Researcher: The target is a bacterial Rieske domain-containing protein: MTQYFQVAKTSDIPSGERKRIELNGERISIFNIDGEFFAIYDQCPHKKTAPLIRGTLNEVGVKCPNHGYRFDLKTGECDRGERFNTRVYPIKIVEGNILIGPASKCENQ

The starting nanobody, numbered sequentially rather than by an antibody scheme, is: QVQLVESGGGLAQAGGSLRLSCAASGRTSSTYATAWFRQPPGKEREFVAAGSWVSGRTYYADSVKGRFTISRDNAKNTVYLQMNSLKPEDTAVYYCAAGSNYGNVRAEFFDYWGQGTQVTVSS

The predicted pose of the binder on its target:
């Protein structure tokens, strides 16, 4: 049974905007890129105090604000090596509500 | 509940073309993403192509970029994979997958799967 949680409305995050939410004790960054929503764990795996909500968007990726590590928002893959990969979350849109499901598997903690 | 049915597979020669179809039925109103995956003989299932029908963005595995094109006919609830310049390495069972996920290309994020259609490319 895959469990999804309602965390925001699409109207809360217009195109080009972002929002950090908290779900089950985890902070999650949600990015709206041209009407398409992506969810990624907020903490940069390289610099754990660096929040990805403050990162720089480049296409469908986000760069950590401290050292510029880039994470693919589709997969959670880091451009500096697999040991820095992070988790991404599936999003469903139901009647204008943003629902987030279980995170992808990831080896880093 | 969404059901997916692939068609259009078969035999092709290297350099040839095939067009796969994925027809969707059921409650498709919240299905915003469609993807094609393939499983070559003796290998793990791998990503081929995906489309996000809200943004219109498409994503391709490096091995198929420039040769394959994913598209959608909204009126027919049908997604296509146009496969050009086919290679023997493209031989696989091709699966259609769908979900309400935005922009994700990971198989574990897709809720609905077809039964697959065989594509065989001879040299």
């Amino acid at each position: 049974m895959t469990q999804y949680f309602q965390v925001a409305k699409t109207s809360d995050i217009p195109s080009g905007e972002r929002k950090r939410i908290e779900l089950n004790g985890e902070r999650i960054s949600i990015f709206n890129i041209d009407g398409e929503f992506f969810a990624i764990y907020d903490q940069c795996p390289h610099k754990k105090t660096a929040p990805l909500i403050r990162g720089t968007l480049n296409e469908v990726g986000v760069k950590c604000p401290n050292h510029g590590y880039r994470f693919d928002l589709k997969t959670g893959e880091c451009d500096r090596g697999e040991r820095f990969n992070t988790r991404v979350y599936p999003i469903k849109i139901v009647e204008g509500n943003i629902l987030i499901g279980p995170a992808s598997k990831c080896e880093n903690q | 509940q969404v059901q997916l049915v692939e068609s259009g597979g078969g035999l092709a020669q290297a350099g040839g073309s095939l067009r796969l179809s994925c027809a969707a039925s059921g409650r498709t109103s919240s299905t915003y993403a469609t993807a094609w995956f393939r499983q070559p003989p003796g290998k793990e299932r791998e990503f081929v192509a995906a489309g996000s029908w809200v943004s219109g963005r498409t994503y391709y595995a490096d091995s198929v970029k420039g040769r394959f094109t994913i598209s959608r006919d909204n009126a027919k609830n049908t997604v296509y994979l146009q496969m050009n310049s086919l290679k023997p390495e493209d031989t696989a069972v091709y699966y259609c997958a769908a979900g309400s996920n935005y922009g994700n290309v990971r198989a574990e994020f897709f809720d609905y799967w077809g039964q697959g259609t065989q594509v065989t490319v001879s040299s």

Modeller: All structures and binding effects here are computed, not measured.

Researcher: Would Y102→T/R106→Y, both in CDR3, likely compromise the binder's hold?

Modeller: Unlikely; the predicted hold tightens, so both carry forward. T102 replaces packing against target E36 and I93 with a hydrogen bond to E36. Y106 keeps arginine's bond to the target's T75 backbone, and its ring also reaches target V88 and C106. Either substitution could be responsible.

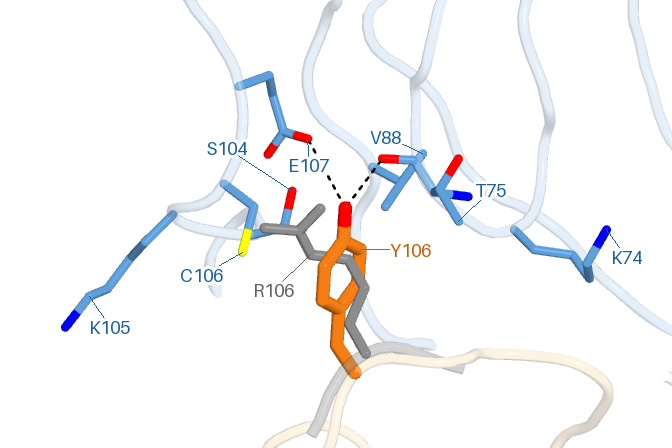
R106→Y near target T75, V88 and C106, with the old side chain gray, the new orange and target residues blue. Here and below, any dashes link polar atoms that lie close in one sampled model; the discussion ignores those that don't recur across predictions.

Researcher: Which direction does binding move with N101→Y in CDR3?

Modeller: Downward, in the prediction. Tyrosine touches target E36 and makes a backbone bond with target I91, but loses asparagine's hydrogen bond to the target's F37 backbone. A compact amide may suit these strands better.

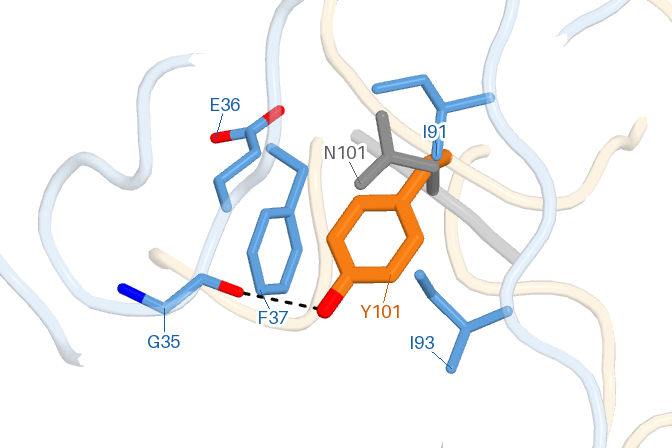
N101→Y beside target E36, F37 and I91.

Researcher: Is the Y59→D/Y106→R variant predicted to bind more strongly?

Modeller: No, it appears weaker. In CDR2, D59 loses tyrosine's hydrogen bond to target E36 and brings negative charge near it. R106 adds a bond to the target's K105 backbone but gives up target V88 and C106. Either loss could matter.

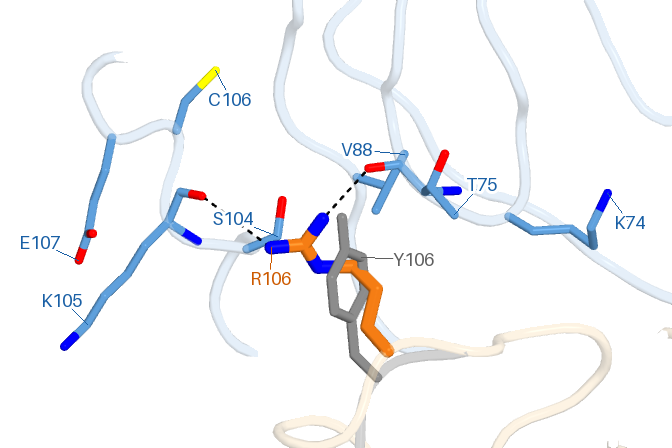
Y106→R beside target T75, V88, K105 and C106.

Researcher: Would you expect F109→L in CDR3 to help engagement?

Modeller: No, I'd expect it to hinder. Phenylalanine lies across target V88, Y89, P90 and S104, whereas leucine keeps only P90. This patch seems to need a broad ring.

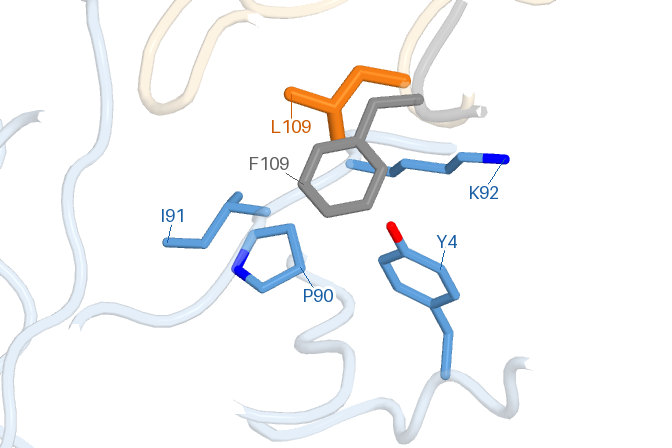
F109→L near target P90, with the old binder laid onto the new pose.

Researcher: So if I introduce Y59→V, does binding go down?

Modeller: Yes, predicted binding drops. Valine still touches target K74 but cannot hydrogen-bond to target E36. A new salt bridge from binder R57 to E36 apparently fails to compensate.

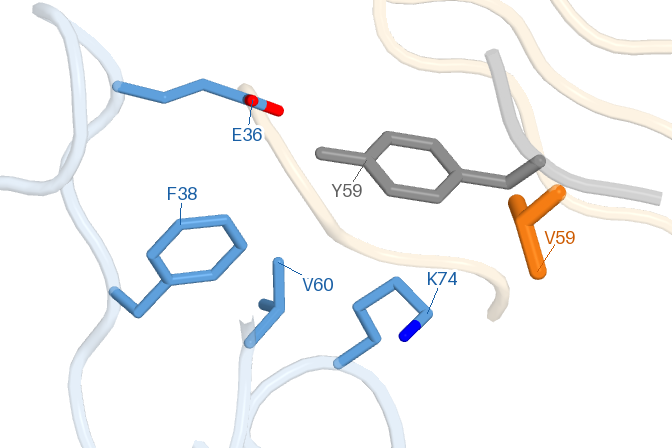
Y59→V beside target E36 and K74.

Researcher: Would V105→W in CDR3 likely compromise the hold?

Modeller: Yes, severely, by prediction. Both side chains rest against the target's K74–T75 loop, but binder N101 and Y106 lose some packing. The bulky indole may displace its neighbours.

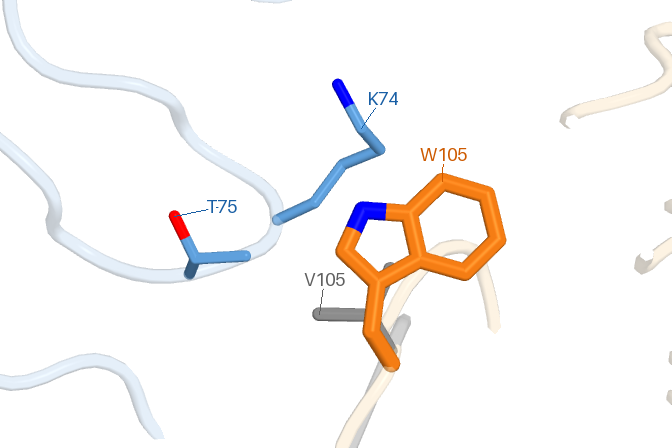
V105→W against target K74 and T75.

Researcher: Which way does binding move with V105→I/D111→S?

Modeller: Computed binding goes down. Isoleucine keeps target T75 but loses K74. At the end of CDR3, serine only grazes target K92, where aspartate formed a salt bridge. This round cannot separate the two losses.

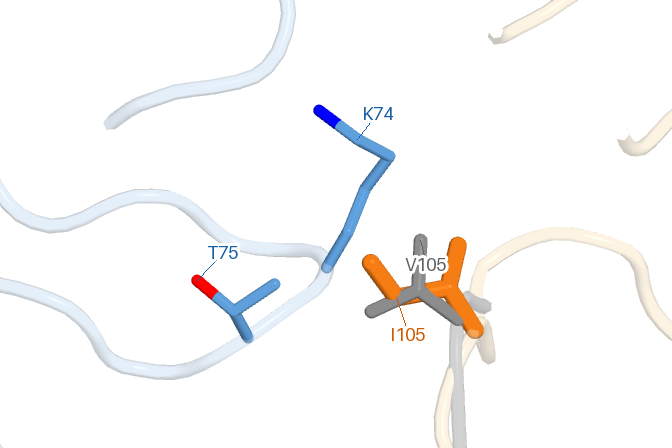
V105→I beside target K74 and T75.

Researcher: Is S100→N/N104→G, in CDR3, predicted to bind more strongly?

Modeller: Yes, it appears stronger and becomes the best design so far. N100 bonds to the target's I93 backbone, as serine did, and adds contact with target K92. Binder N104 only brushed the target, and glycine makes no lasting contact, though it might let the loop bend more easily. Neither earns the credit alone.

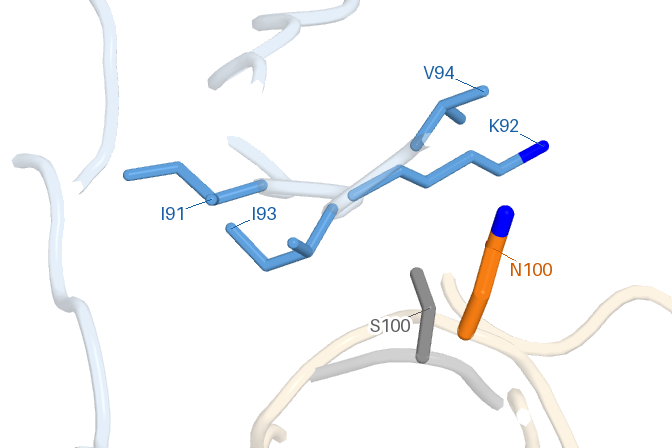
S100→N beside target K92 and I93.

Researcher: Would you expect S52→V/V105→A to help?

Modeller: No, the prediction is much weaker engagement. In CDR2, V52 still touches target E36, but offers that carboxylate no hydroxyl, and binder S55 loses packing nearby. A105 scarcely reaches target K74, so alanine may be too small.

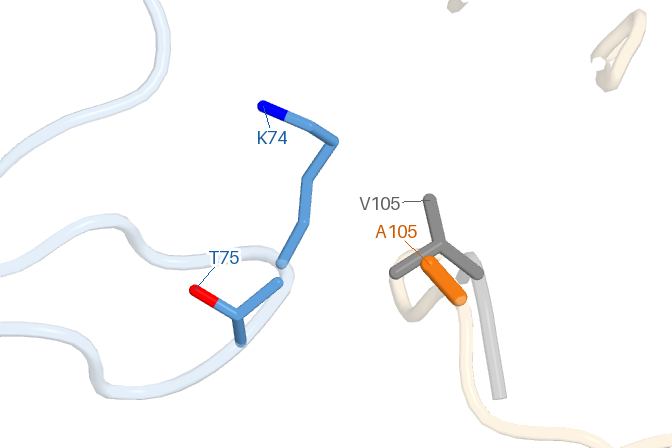
V105→A beside target K74 and T75.

Researcher: If I introduce Y32→D/G103→P, does binding go down?

Modeller: Yes, it is predicted to fall sharply. In CDR1, D32 loses tyrosine's contact with target I93. In CDR3, proline presses against target E36, which glycine hardly touched. Added charge or a stiffened loop could each be the cause.

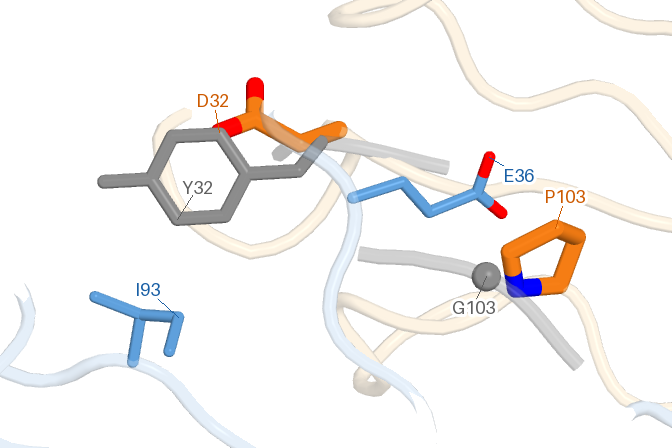
G103→P and Y32→D with target E36 and I93.

Researcher: Would S55→P/F109→K likely compromise the hold?

Modeller: Yes, the predicted loss is large, and the binder cannot be placed reliably, so the new contacts are unknown. Proline removes the CDR2 hydroxyl that bonded to target E36, while lysine puts a charge where a ring met target Y89 and P90.

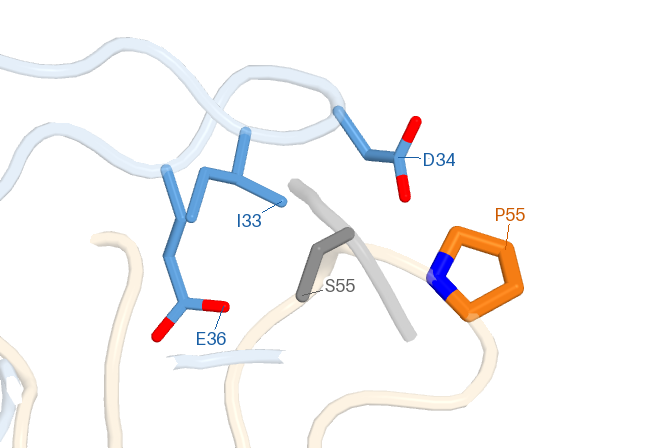
S55→P near target D34 and E36, with the variant laid onto the earlier design's pose.

Researcher: Which direction does binding move with N100→T/F109→I?

Modeller: Steeply downward, as modelled. T100 still bonds to the target's I93 backbone but leaves target K92. I109 keeps target P90 and loses Y89, echoing leucine, though both substitutions may contribute.

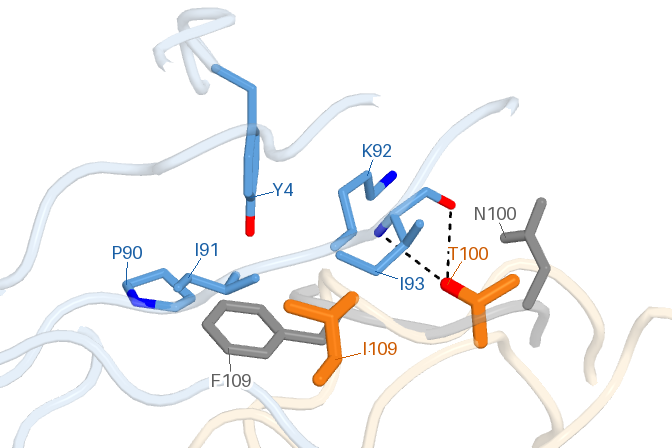
F109→I and N100→T near target P90, K92 and I93, with the old binder laid onto the new pose.

Researcher: Is Y32→Q predicted to bind more strongly?

Modeller: Yes, it appears stronger and is now the best design so far. Glutamine gives up tyrosine's contact with target I93, and binder N100 loses target K92, while binder N101 gains a bond to the target's F37 backbone. The contacts don't clearly explain the gain; perhaps CDR3 settles differently.

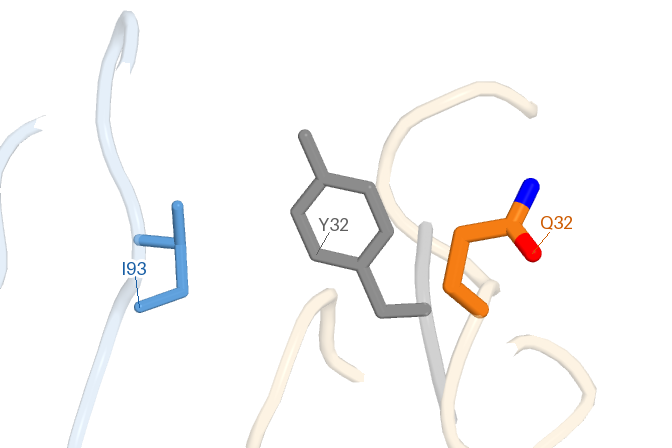
Y32→Q near target I93.

Researcher: Would you expect N101→Y to help in this background?

Modeller: No, it should hinder, the prediction says. Tyrosine touches more of the target and this time keeps the F37 backbone bond, but loses asparagine's bond to target I91. In both backgrounds, the ring displaces a bond that the amide made.

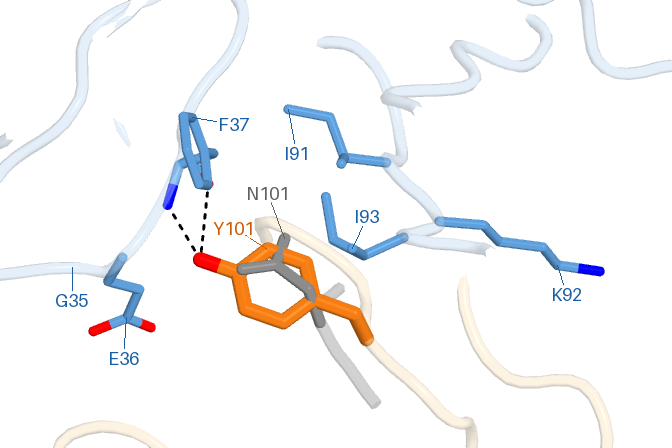
N101→Y beside target F37, I91 and I93.

Researcher: If I introduce S55→L/D111→G, does binding go down?

Modeller: Yes, computed binding drops heavily. Leucine lies against target G35 and E36 without serine's hydrogen bond, and glycine abandons the salt bridge to target K92. Polar pairing disappears in both CDR2 and CDR3, so the blame is unresolved.

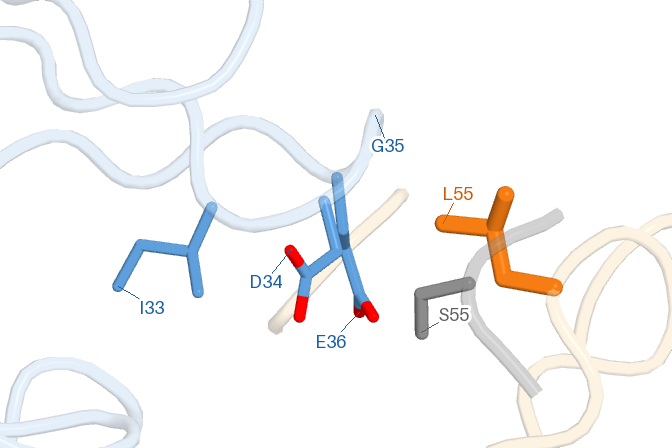
S55→L beside target D34, G35 and E36.

Researcher: Would Y59→E/N100→S likely compromise the hold?

Modeller: Unlikely; the predicted hold stays about the same, and the pair is not kept. S100 preserves asparagine's contacts with target I93. E59 loses the hydrogen bond to target E36 but forms a salt bridge with target K74, which valine and aspartate did not. That may offset the loss.

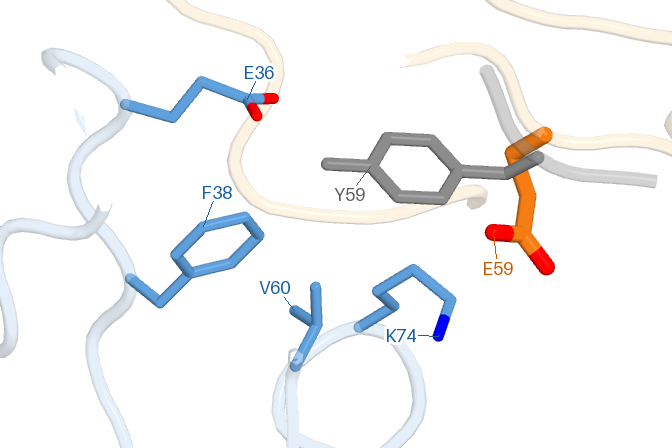
Y59→E beside target E36 and K74.

Researcher: Which design is best overall?

Modeller: The one carrying Y32→Q/S100→N/Y102→T/N104→G/R106→Y. It is predicted to bind far better than the start, with a confidently modelled interface: QVQLVESGGGLAQAGGSLRLSCAASGRTSSTQATAWFRQPPGKEREFVAAGSWVSGRTYYADSVKGRFTISRDNAKNTVYLQMNSLKPEDTAVYYCAAGNNTGGVYAEFFDYWGQGTQVTVSS

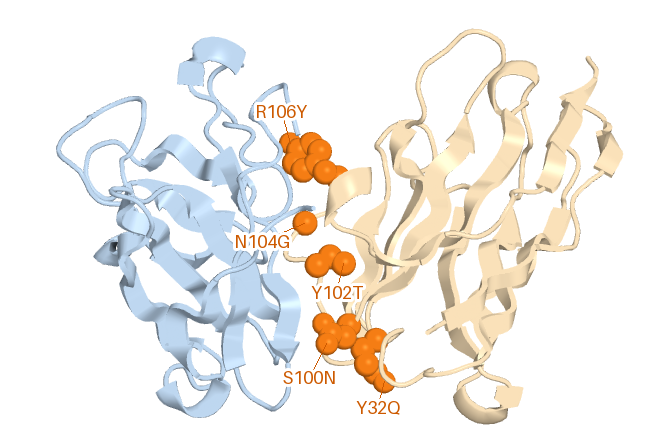
The final complex, with the target pale blue, the binder pale orange and side chains that differ from the start as orange spheres.

Researcher: What does this target want from a binder?

Modeller: The predictions favor polar CDR2 partners for its acidic patch: binder S55 and Y59 hydrogen-bonding to target E36, and R57 pairing with target D34 and E59. Glutamate at binder 59 seems tolerable, judging from one paired substitution.

In CDR3, they favor small polar residues at 100 to 102, particularly N101, bonding to the backbone of target F37, I91 and I93. Valine at 105 fits target K74, aromatic Y106 and F109 cover the surface around target V88, and D111 pairs with target K92. In CDR1, glutamine is preferred to tyrosine at 32.

They argue against tyrosine at binder 101, valine at 59, tryptophan at 105 and leucine at 109. Prolines at 55 or 103, other replacements at 105 or 109, and removing the hydroxyls at 52 and 55 or the charge at 111 also look risky, although those appear only in pairs.